The target was UDP-N-acetylglucosamine kinase, a bacterial enzyme. The site lay mostly along a helix that presents methionine and valine side chains beside lysine and arginine, and it extended to a nearby loop and the start of another helix.

Target sequence: MKKYILVAGVNGAGKSTLYQSLQSLHDIPRVNTDEILREFGDWRNMIDVMTAGKMAVRKIARYFDEGITFNQETTLCGKSILSNIAKAKKRGYFIELHYIGVENADIAKERVARRIKQGGHGIAEQDIERRFAETFDNLKKVLPESNLTVFYDNTIEFRRFAIYKNGNPVRVSHNVPKWYEKFVADME

The starting design was a 63-residue minibinder: MSDAEELRELIREAARQRKGKDGKTEEELIKLFEDFARDFIDFENPDPDDLADVRHLFEIFYN

A model of the two together, with the target as the first chain:
């Protein structure tokens, strides 16, 4: 069974921590633009960033054409991720979403700021705010299209708290984050 | 809106969002994004699947 696996969350939410926790993903192809970029270029160089993006888009297209199981990192923002999920479903892929969130944009901003101070990649705070709002709008659209969705919170410590199948909750912790109650639980 | 019009709008939007950030004019950015898009799409007869790839490319740049 071929799978399209998404490791999703806004910048600063903990996608790297989530990926590290998902040991089964480490034996399959991964599409991560930052990983591709680090092999040859610099994130401050626009040409390098766009070149890495071209390589990522071509890898994804090839994997869909060949029916290859792979995982992709995403913020779950924009229109292209919705289009790729639709393409994967049309191609007979099982859609597996791992979504990690934090309680509010301020936490994400603080963690990105700490990463920059330690020499990591920078992202404008306005972009983090916009992504925080957009990701939940898309999550509502994706959840019913996803065969398996697992929810994680990284507000204080990384933890799994809910499992959905085909848009329906099948296991939900008695202790869920407020962002889940506000943006996810009410879409019933 | 035609696929050709949508392609031009995607390029203009990408250039507008990047304007002033790299020491490049909006016109210079439009030419640059056109060059990147030409690897994925025929500007004369754009295909919807190719247009989706161009949209994905530009969104990677902003994610």
């Amino acid at each position: 069974m071929k799978k399209y696996i998404l490791v999703a969350g806004v910048n600063g939410a903990g996608k790297s921590t989530l990926y590290q926790s998902l040991q089964s993903l480490h034996d399959i192809p991964r599409v991560n633009t930052d990983e591709i970029l680090r092999e040859f270029g610099d994130w401050r160089n626009m040409i390098d960033v766009m070149t890495a993006g071209k390589m990522a888009v071509r890898k994804i297209a090839r994997y869909f054409d060949e029916g290859i199981t792979f995982n992709q990192e995403t913020t779950l923002c924009g229109k292209s991720i919705l289009s790729n999920i639709a393409k994967a479903k049309k191609r007979g892929y099982f859609i597996e979403l791992h979504y990690i969130g934090v309680e509010n944009a301020d936490i994400a901003k603080e963690r990105v700021a700490r990463r920059i101070k330690q020499g990591g990649h920078g992202i404008a705070e306005q972009d983090i705010e916009r992504r925080f709002a957009e990701t939940f709008d898309n999550l509502k659209k994706v959840l019913p299209e996803s065969n398996l969705t697992v929810f994680y919170d990284n507000t204080i410590e990384f933890r799994r708290f809910a499992i959905y199948k085909n848009g329906n909750p099948v296991r939900v912790s008695h202790n869920v984050p407020k962002w889940y109650e506000k943006f996810v639980a009410d879409m019933e | 809106m035609s696929d050709a019009e949508e392609l031009r709008e995607l390029i203009r939007e990408a250039a507008r969002q990047r304007k002033g950030k790299d020491g490049k004019t909006e016109e210079e950015l439009i030419k640059l994004f056109e060059d990147f898009a030409r690897d994925f799409i025929d500007f004369e007869n754009p295909d919807p699947d190719d247009l989706a790839d161009v949209r994905h490319l530009f969104e990677i740049f902003y994610n």

Every structure here was modeled, and every verdict on binding is a prediction drawn from those models, not a measurement.

At the start, the binder's second helix laid Leu29, Leu32, Phe33 and Phe36 over the target's Met46, Ile47 and Met50. Asp39, in the following loop, formed salt bridges with target Lys54 and Arg58. The third helix continued the nonpolar contact and used Glu59 to reach target Lys79 and Ser80. Each step mutated the running best, initially this design, and was judged against it.

The first step, Asn63Gln, left computed binding essentially unchanged. The binder's terminal asparagine had hydrogen-bonded to target Arg131, and the glutamine reached the same residue through its backbone. The longer amide apparently added nothing useful, and the starting design remained the running best.

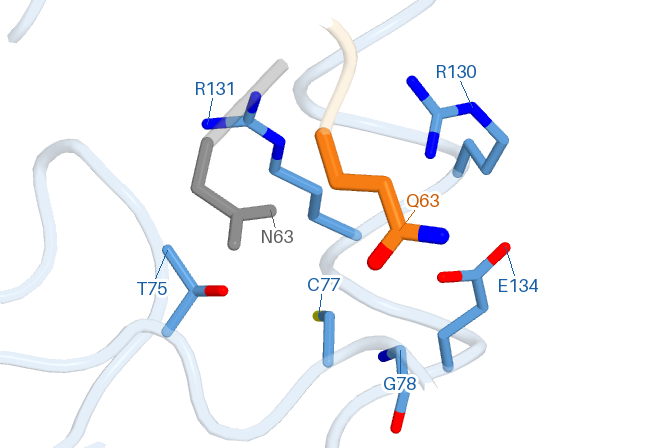
Asn63Gln near target Thr75, Arg130 and Arg131, with the old side chain in gray, the new one in orange and target residues in blue. Only one of the repeated predictions is pictured each time, with dashes for its possible hydrogen bonds; the text counts only contacts that most of the models share.

With Phe36Tyr, computed binding went up. In the second helix, the phenylalanine had rested on target Ile47, Met50 and Lys54, and tyrosine kept Met50 and Lys54. Nearby, binder Leu57 shifted from target Met50 to Val57, and binder Leu32 left target Ile47. A ring with a polar tip may suit this border between greasy and charged surface, although no new hydrogen bond appeared. Tyr36 was carried forward.

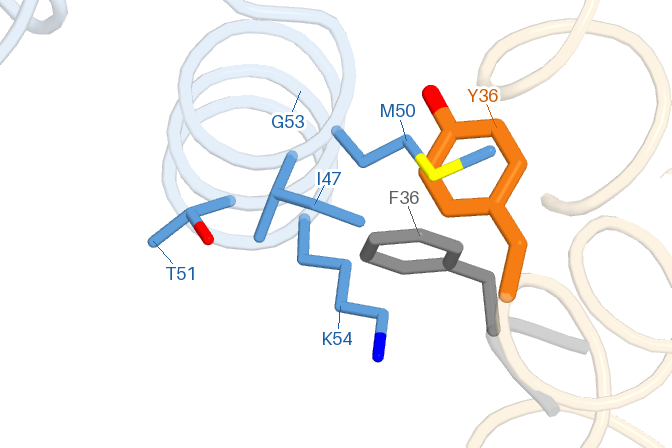
Phe36Tyr beside target Ile47, Met50 and Lys54.

Asp35Gly + Leu57Ala + Glu59Ser was predicted to impair binding severely. The variant could not be placed reliably on the target, so only the old contacts offered clues. Binder Asp35 had merely grazed target Lys54, whereas Leu57 had lain against target Lys54 and Val57, and Glu59 had hydrogen-bonded to the backbone of target Lys79 and Ser80. Shortening those two side chains probably removed anchors, and glycine may have loosened the second helix, but the effects could not be separated.

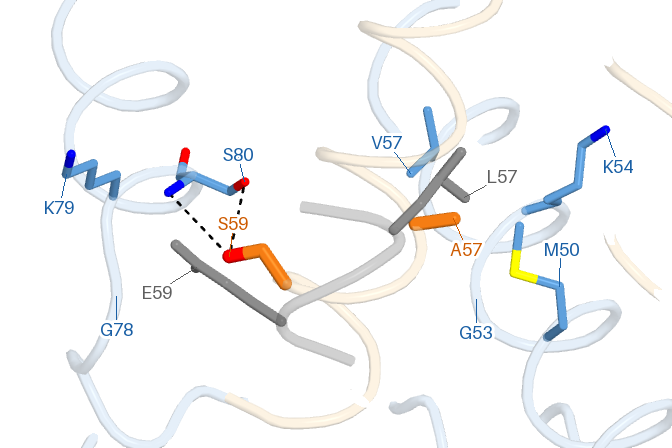
Glu59Ser and Leu57Ala, with target Lys54, Val57, Lys79 and Ser80.

Computed binding went down with Arg55Glu. In the third helix, the arginine had leaned on target Lys79. The glutamate hydrogen-bonded to the backbone of target Lys79 and Ser80, and binder Glu6 gained a salt bridge to that lysine, but binder Glu59 lost its hold on the same backbone. The new bonds thus largely replaced existing ones, which left the cause of the decline uncertain. Arg55 stayed.

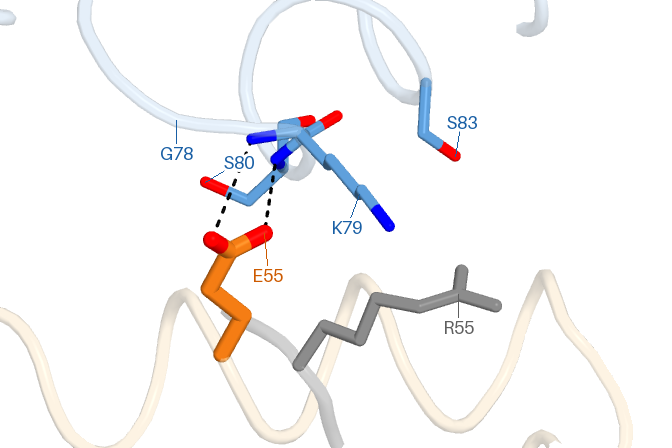
Arg55Glu next to target Gly78, Lys79 and Ser80.

His56Phe was predicted to improve binding. The histidine, also in the third helix, had touched target Val57 and Ser80, while phenylalanine settled against the target's Ala56, Val57 and Ile60. Binder Leu57 also gained contact with target Gly53. A fully nonpolar ring plausibly matched this aliphatic patch better than a polar imidazole. Phe56 joined Tyr36 in the running best.

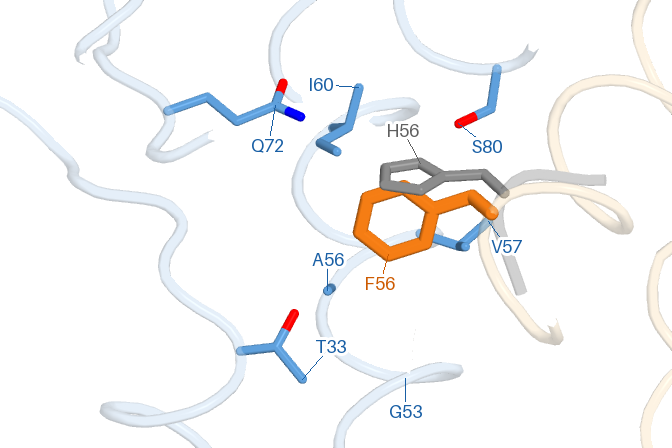
His56Phe among target Ala56, Val57, Ile60 and Ser80.

The next step, Phe43Leu + Tyr62Phe + Asn63Gln, sent computed binding sharply down. Binder loop position 43 had no lasting contact with the target before or after, and both Phe62 and Gln63 made backbone hydrogen bonds to target Arg131, with Phe62 also reaching target Arg130. These contacts did not explain the loss. Phe43 might have supported the binder's own fold, but it was never mutated alone. The variant was discarded.

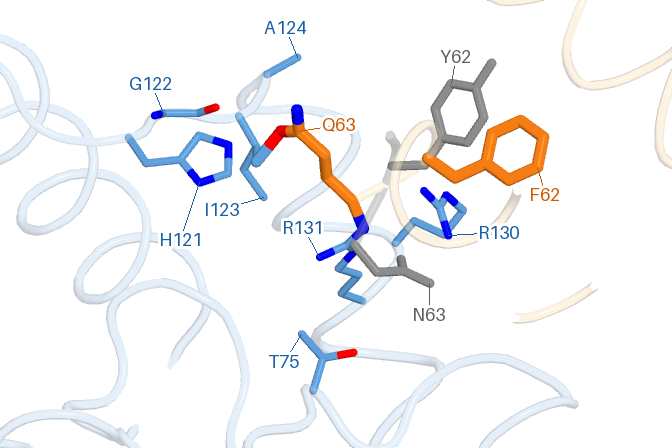
Asn63Gln and Tyr62Phe near target Thr75, Ile123, Arg130 and Arg131.

Phe61Met lowered computed binding. From the third helix, the ring had spanned target Met46, Val49 and Met50, whereas methionine reached only Met50. Binder Ile60 also lost contact with target Thr33. A thin, flexible chain seemingly could not cover this patch as a broad ring did, so Phe61 was retained.

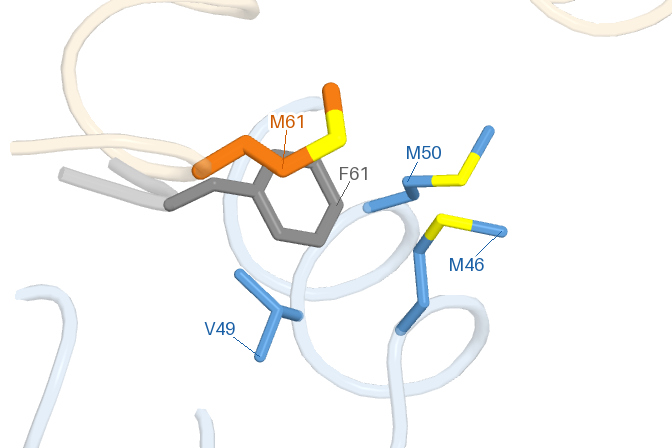
Phe61Met facing target Met46, Val49 and Met50.

For Arg55Asn + Glu59Asp + Ile60Leu, the prediction was a large loss of binding. Asn55 gave up the contact with target Lys79, and Leu60 kept target Thr33 but not Val49. Asp59 still hydrogen-bonded to target Ser80, yet no longer to the backbone there. Aspartate has glutamate's charge on a shorter chain, so reach may have mattered, though the accompanying mutations could share the blame. None was kept.

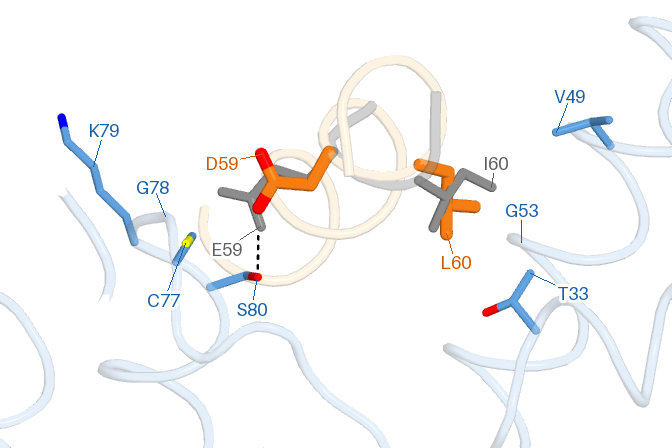
Glu59Asp and Ile60Leu, with target Thr33, Val49, Lys79 and Ser80.

Ile60Ser was predicted to impair binding. The binder's isoleucine had fitted against target Thr33 and Val49, while serine made no persistent contact. The small polar side chain probably left that surface uncovered, and the running best kept its isoleucine.

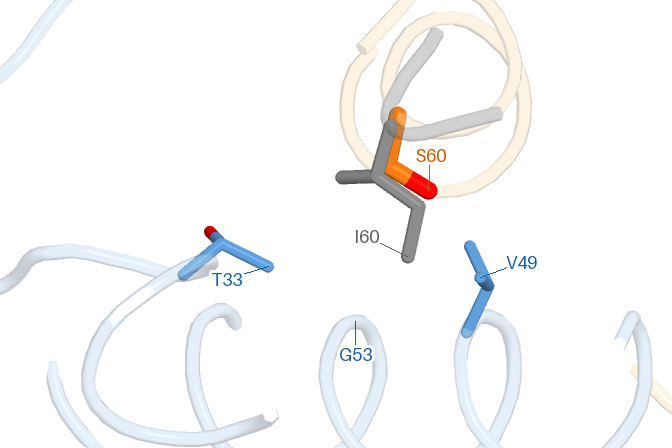
Ile60Ser opposite target Thr33, Val49 and Gly53.

After Tyr36Leu, computed binding fell steeply. Leucine still touched target Met50 and Lys54, as tyrosine had. However, binder Leu29 and Phe33 came away from target Met46, and binder Tyr62 lost its backbone hydrogen bond to target Arg131. An aromatic ring at position 36 may therefore help seat the whole second helix. Tyr36 stayed.

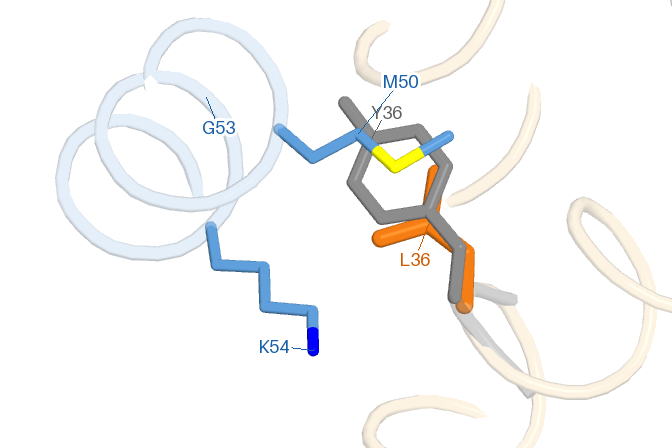
Tyr36Leu beside target Met50, Gly53 and Lys54.

Glu59Arg was predicted to impair binding greatly, and the variant had no dependable bound arrangement. The glutamate had hydrogen-bonded to target Lys79 and Ser80 at the start of a helix, where exposed backbone NH groups typically welcome a carboxylate. Arginine cannot accept such bonds and would bring positive charge toward the lysine. This single mutation, which was rejected, suggested that losing Glu59 had also hurt the earlier serine and aspartate variants.

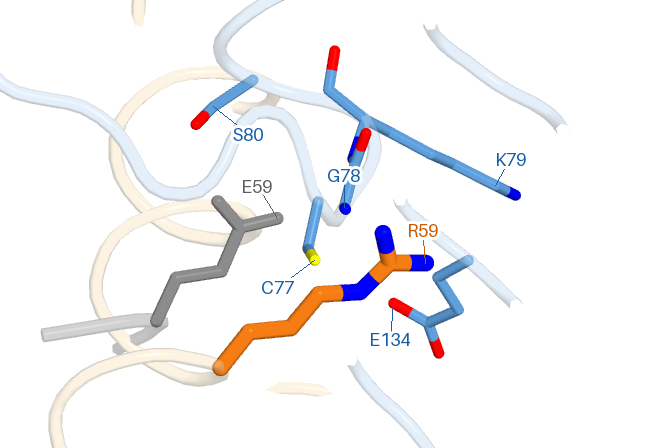
Glu59Arg laid onto the earlier design's pose, near target Gly78, Lys79 and Ser80.

Asp35Phe + Asp49Asn + Leu57Lys drove computed binding far down, again without a trustworthy model of the complex. Binder Asp35 had only brushed target Lys54, Asp49 had touched target Lys87, and Leu57 had nestled against target Gly53, Lys54 and Val57. Burying a lysine next to another lysine was a likely cost, though this step did not isolate it. The running best was unchanged.

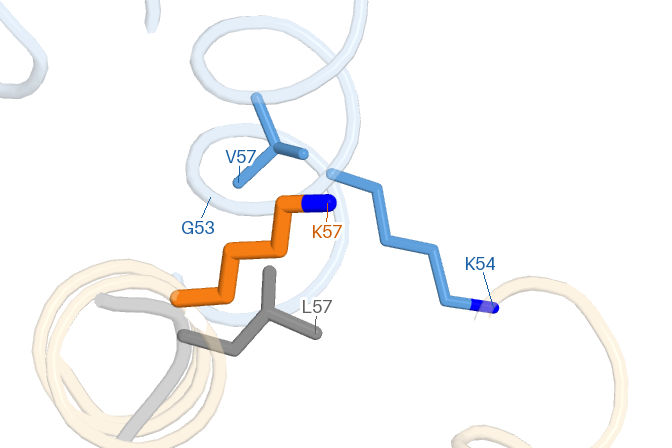
Leu57Lys laid onto the earlier design's pose, with target Gly53, Lys54 and Val57.

Asp22Val brought a large drop in computed binding. This binder loop position touched target Met46 with either side chain. Farther away, binder Phe56 lost target Ile60, and the binder's own Ile60 lost target Thr33. The local contact gave no explanation, but aspartate often stabilizes loop shapes that branched valine fits poorly, so the effect may have been indirect. Asp22 was retained.

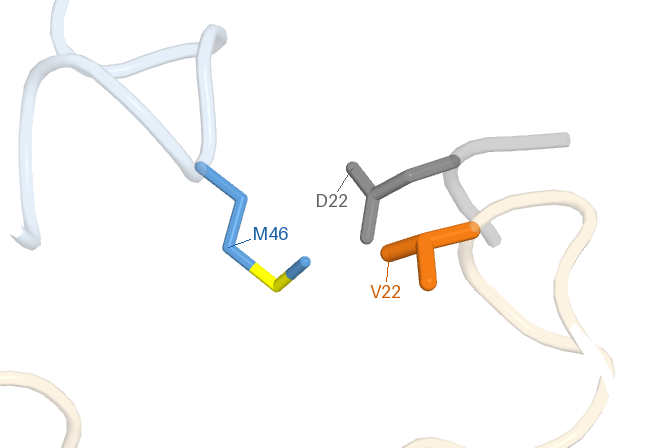
Asp22Val next to target Met46.

Arg55Glu, now tried with Phe56 present, again lowered computed binding. Glutamate kept the contact with target Lys79 and removed the close approach of two positive charges, and this time binder Glu59 kept its bonds. Displacement of Glu59 therefore could not account for both results, and the contacts offered no other cause. The mutation was set aside.

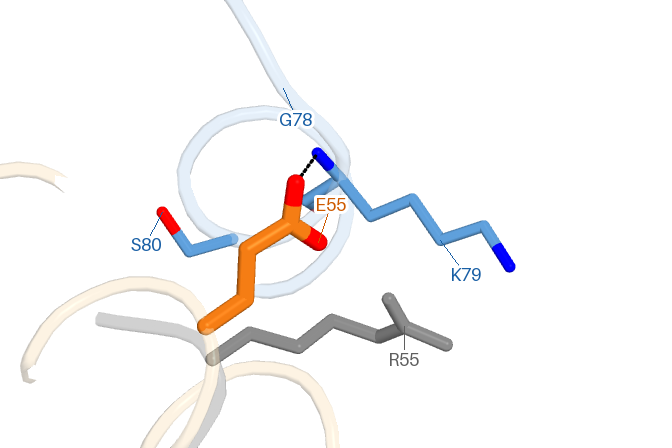
Arg55Glu alongside target Gly78, Lys79 and Ser80.

With Glu13Asp + Leu32Met + Tyr62Phe, computed binding went up. In the second helix, Leu32 had touched target Met46 and Met50, whereas Met32 lay on Met46 and Ile47. Binder position 13, in the first helix, still made no regular contact, Phe62 preserved the backbone hydrogen bond to target Arg131, and binder Asp22 left target Met46. Flexible methionine may have fitted the nonpolar ridge better, but no single mutation could be credited. All three were carried forward.

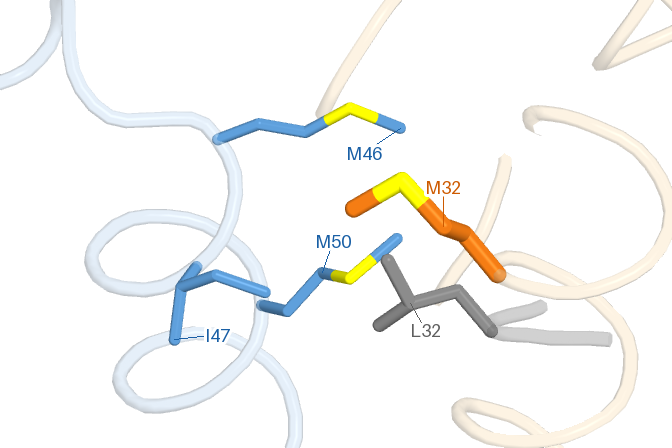
Leu32Met against target Met46, Ile47 and Met50.

The best design overall carried Glu13Asp + Leu32Met + Phe36Tyr + His56Phe + Tyr62Phe and was predicted to bind far better than the start, with a confidently modeled interface.

Final sequence: MSDAEELRELIRDAARQRKGKDGKTEEELIKMFEDYARDFIDFENPDPDDLADVRFLFEIFFN

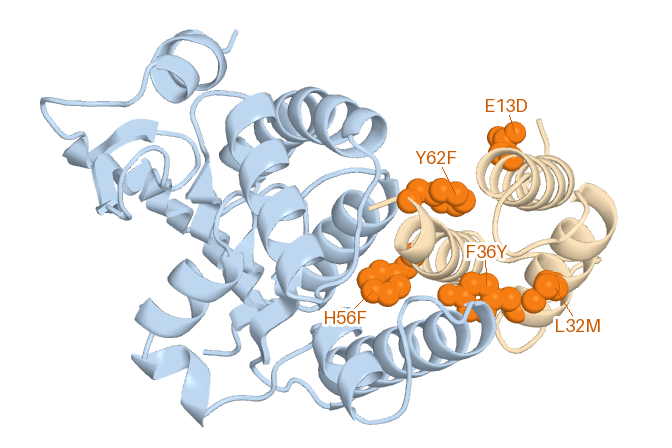
The whole final complex, with the target in pale blue, the binder in pale orange and the side chains that differ from the start as orange spheres.

Against this target, the predictions favored broad nonpolar coverage of the helix running from its Met46 to its Ile60. On the binder, that meant tyrosine at 36, phenylalanine at 56 and 61, and isoleucine at 60, supported in the model by Leu29, Met32, Phe33, Phe40 and Leu57. They also favored glutamate at binder position 59, reaching the backbone of target Lys79 and Ser80. Binder Asp39 and Asp53 supplied salt bridges to the target's basic residues, although neither was tested by mutation.

The predictions disfavored replacing the rings at binder positions 36 and 61 with nonaromatic chains, putting a small polar residue at 60, and reversing the charge at 55 or 59. Variants that shrank or charged Leu57, or shortened Glu59, also fared poorly, though always alongside other mutations. In the binder's loops, they favored keeping Asp22, and possibly Phe43, even though neither held the target in the final model.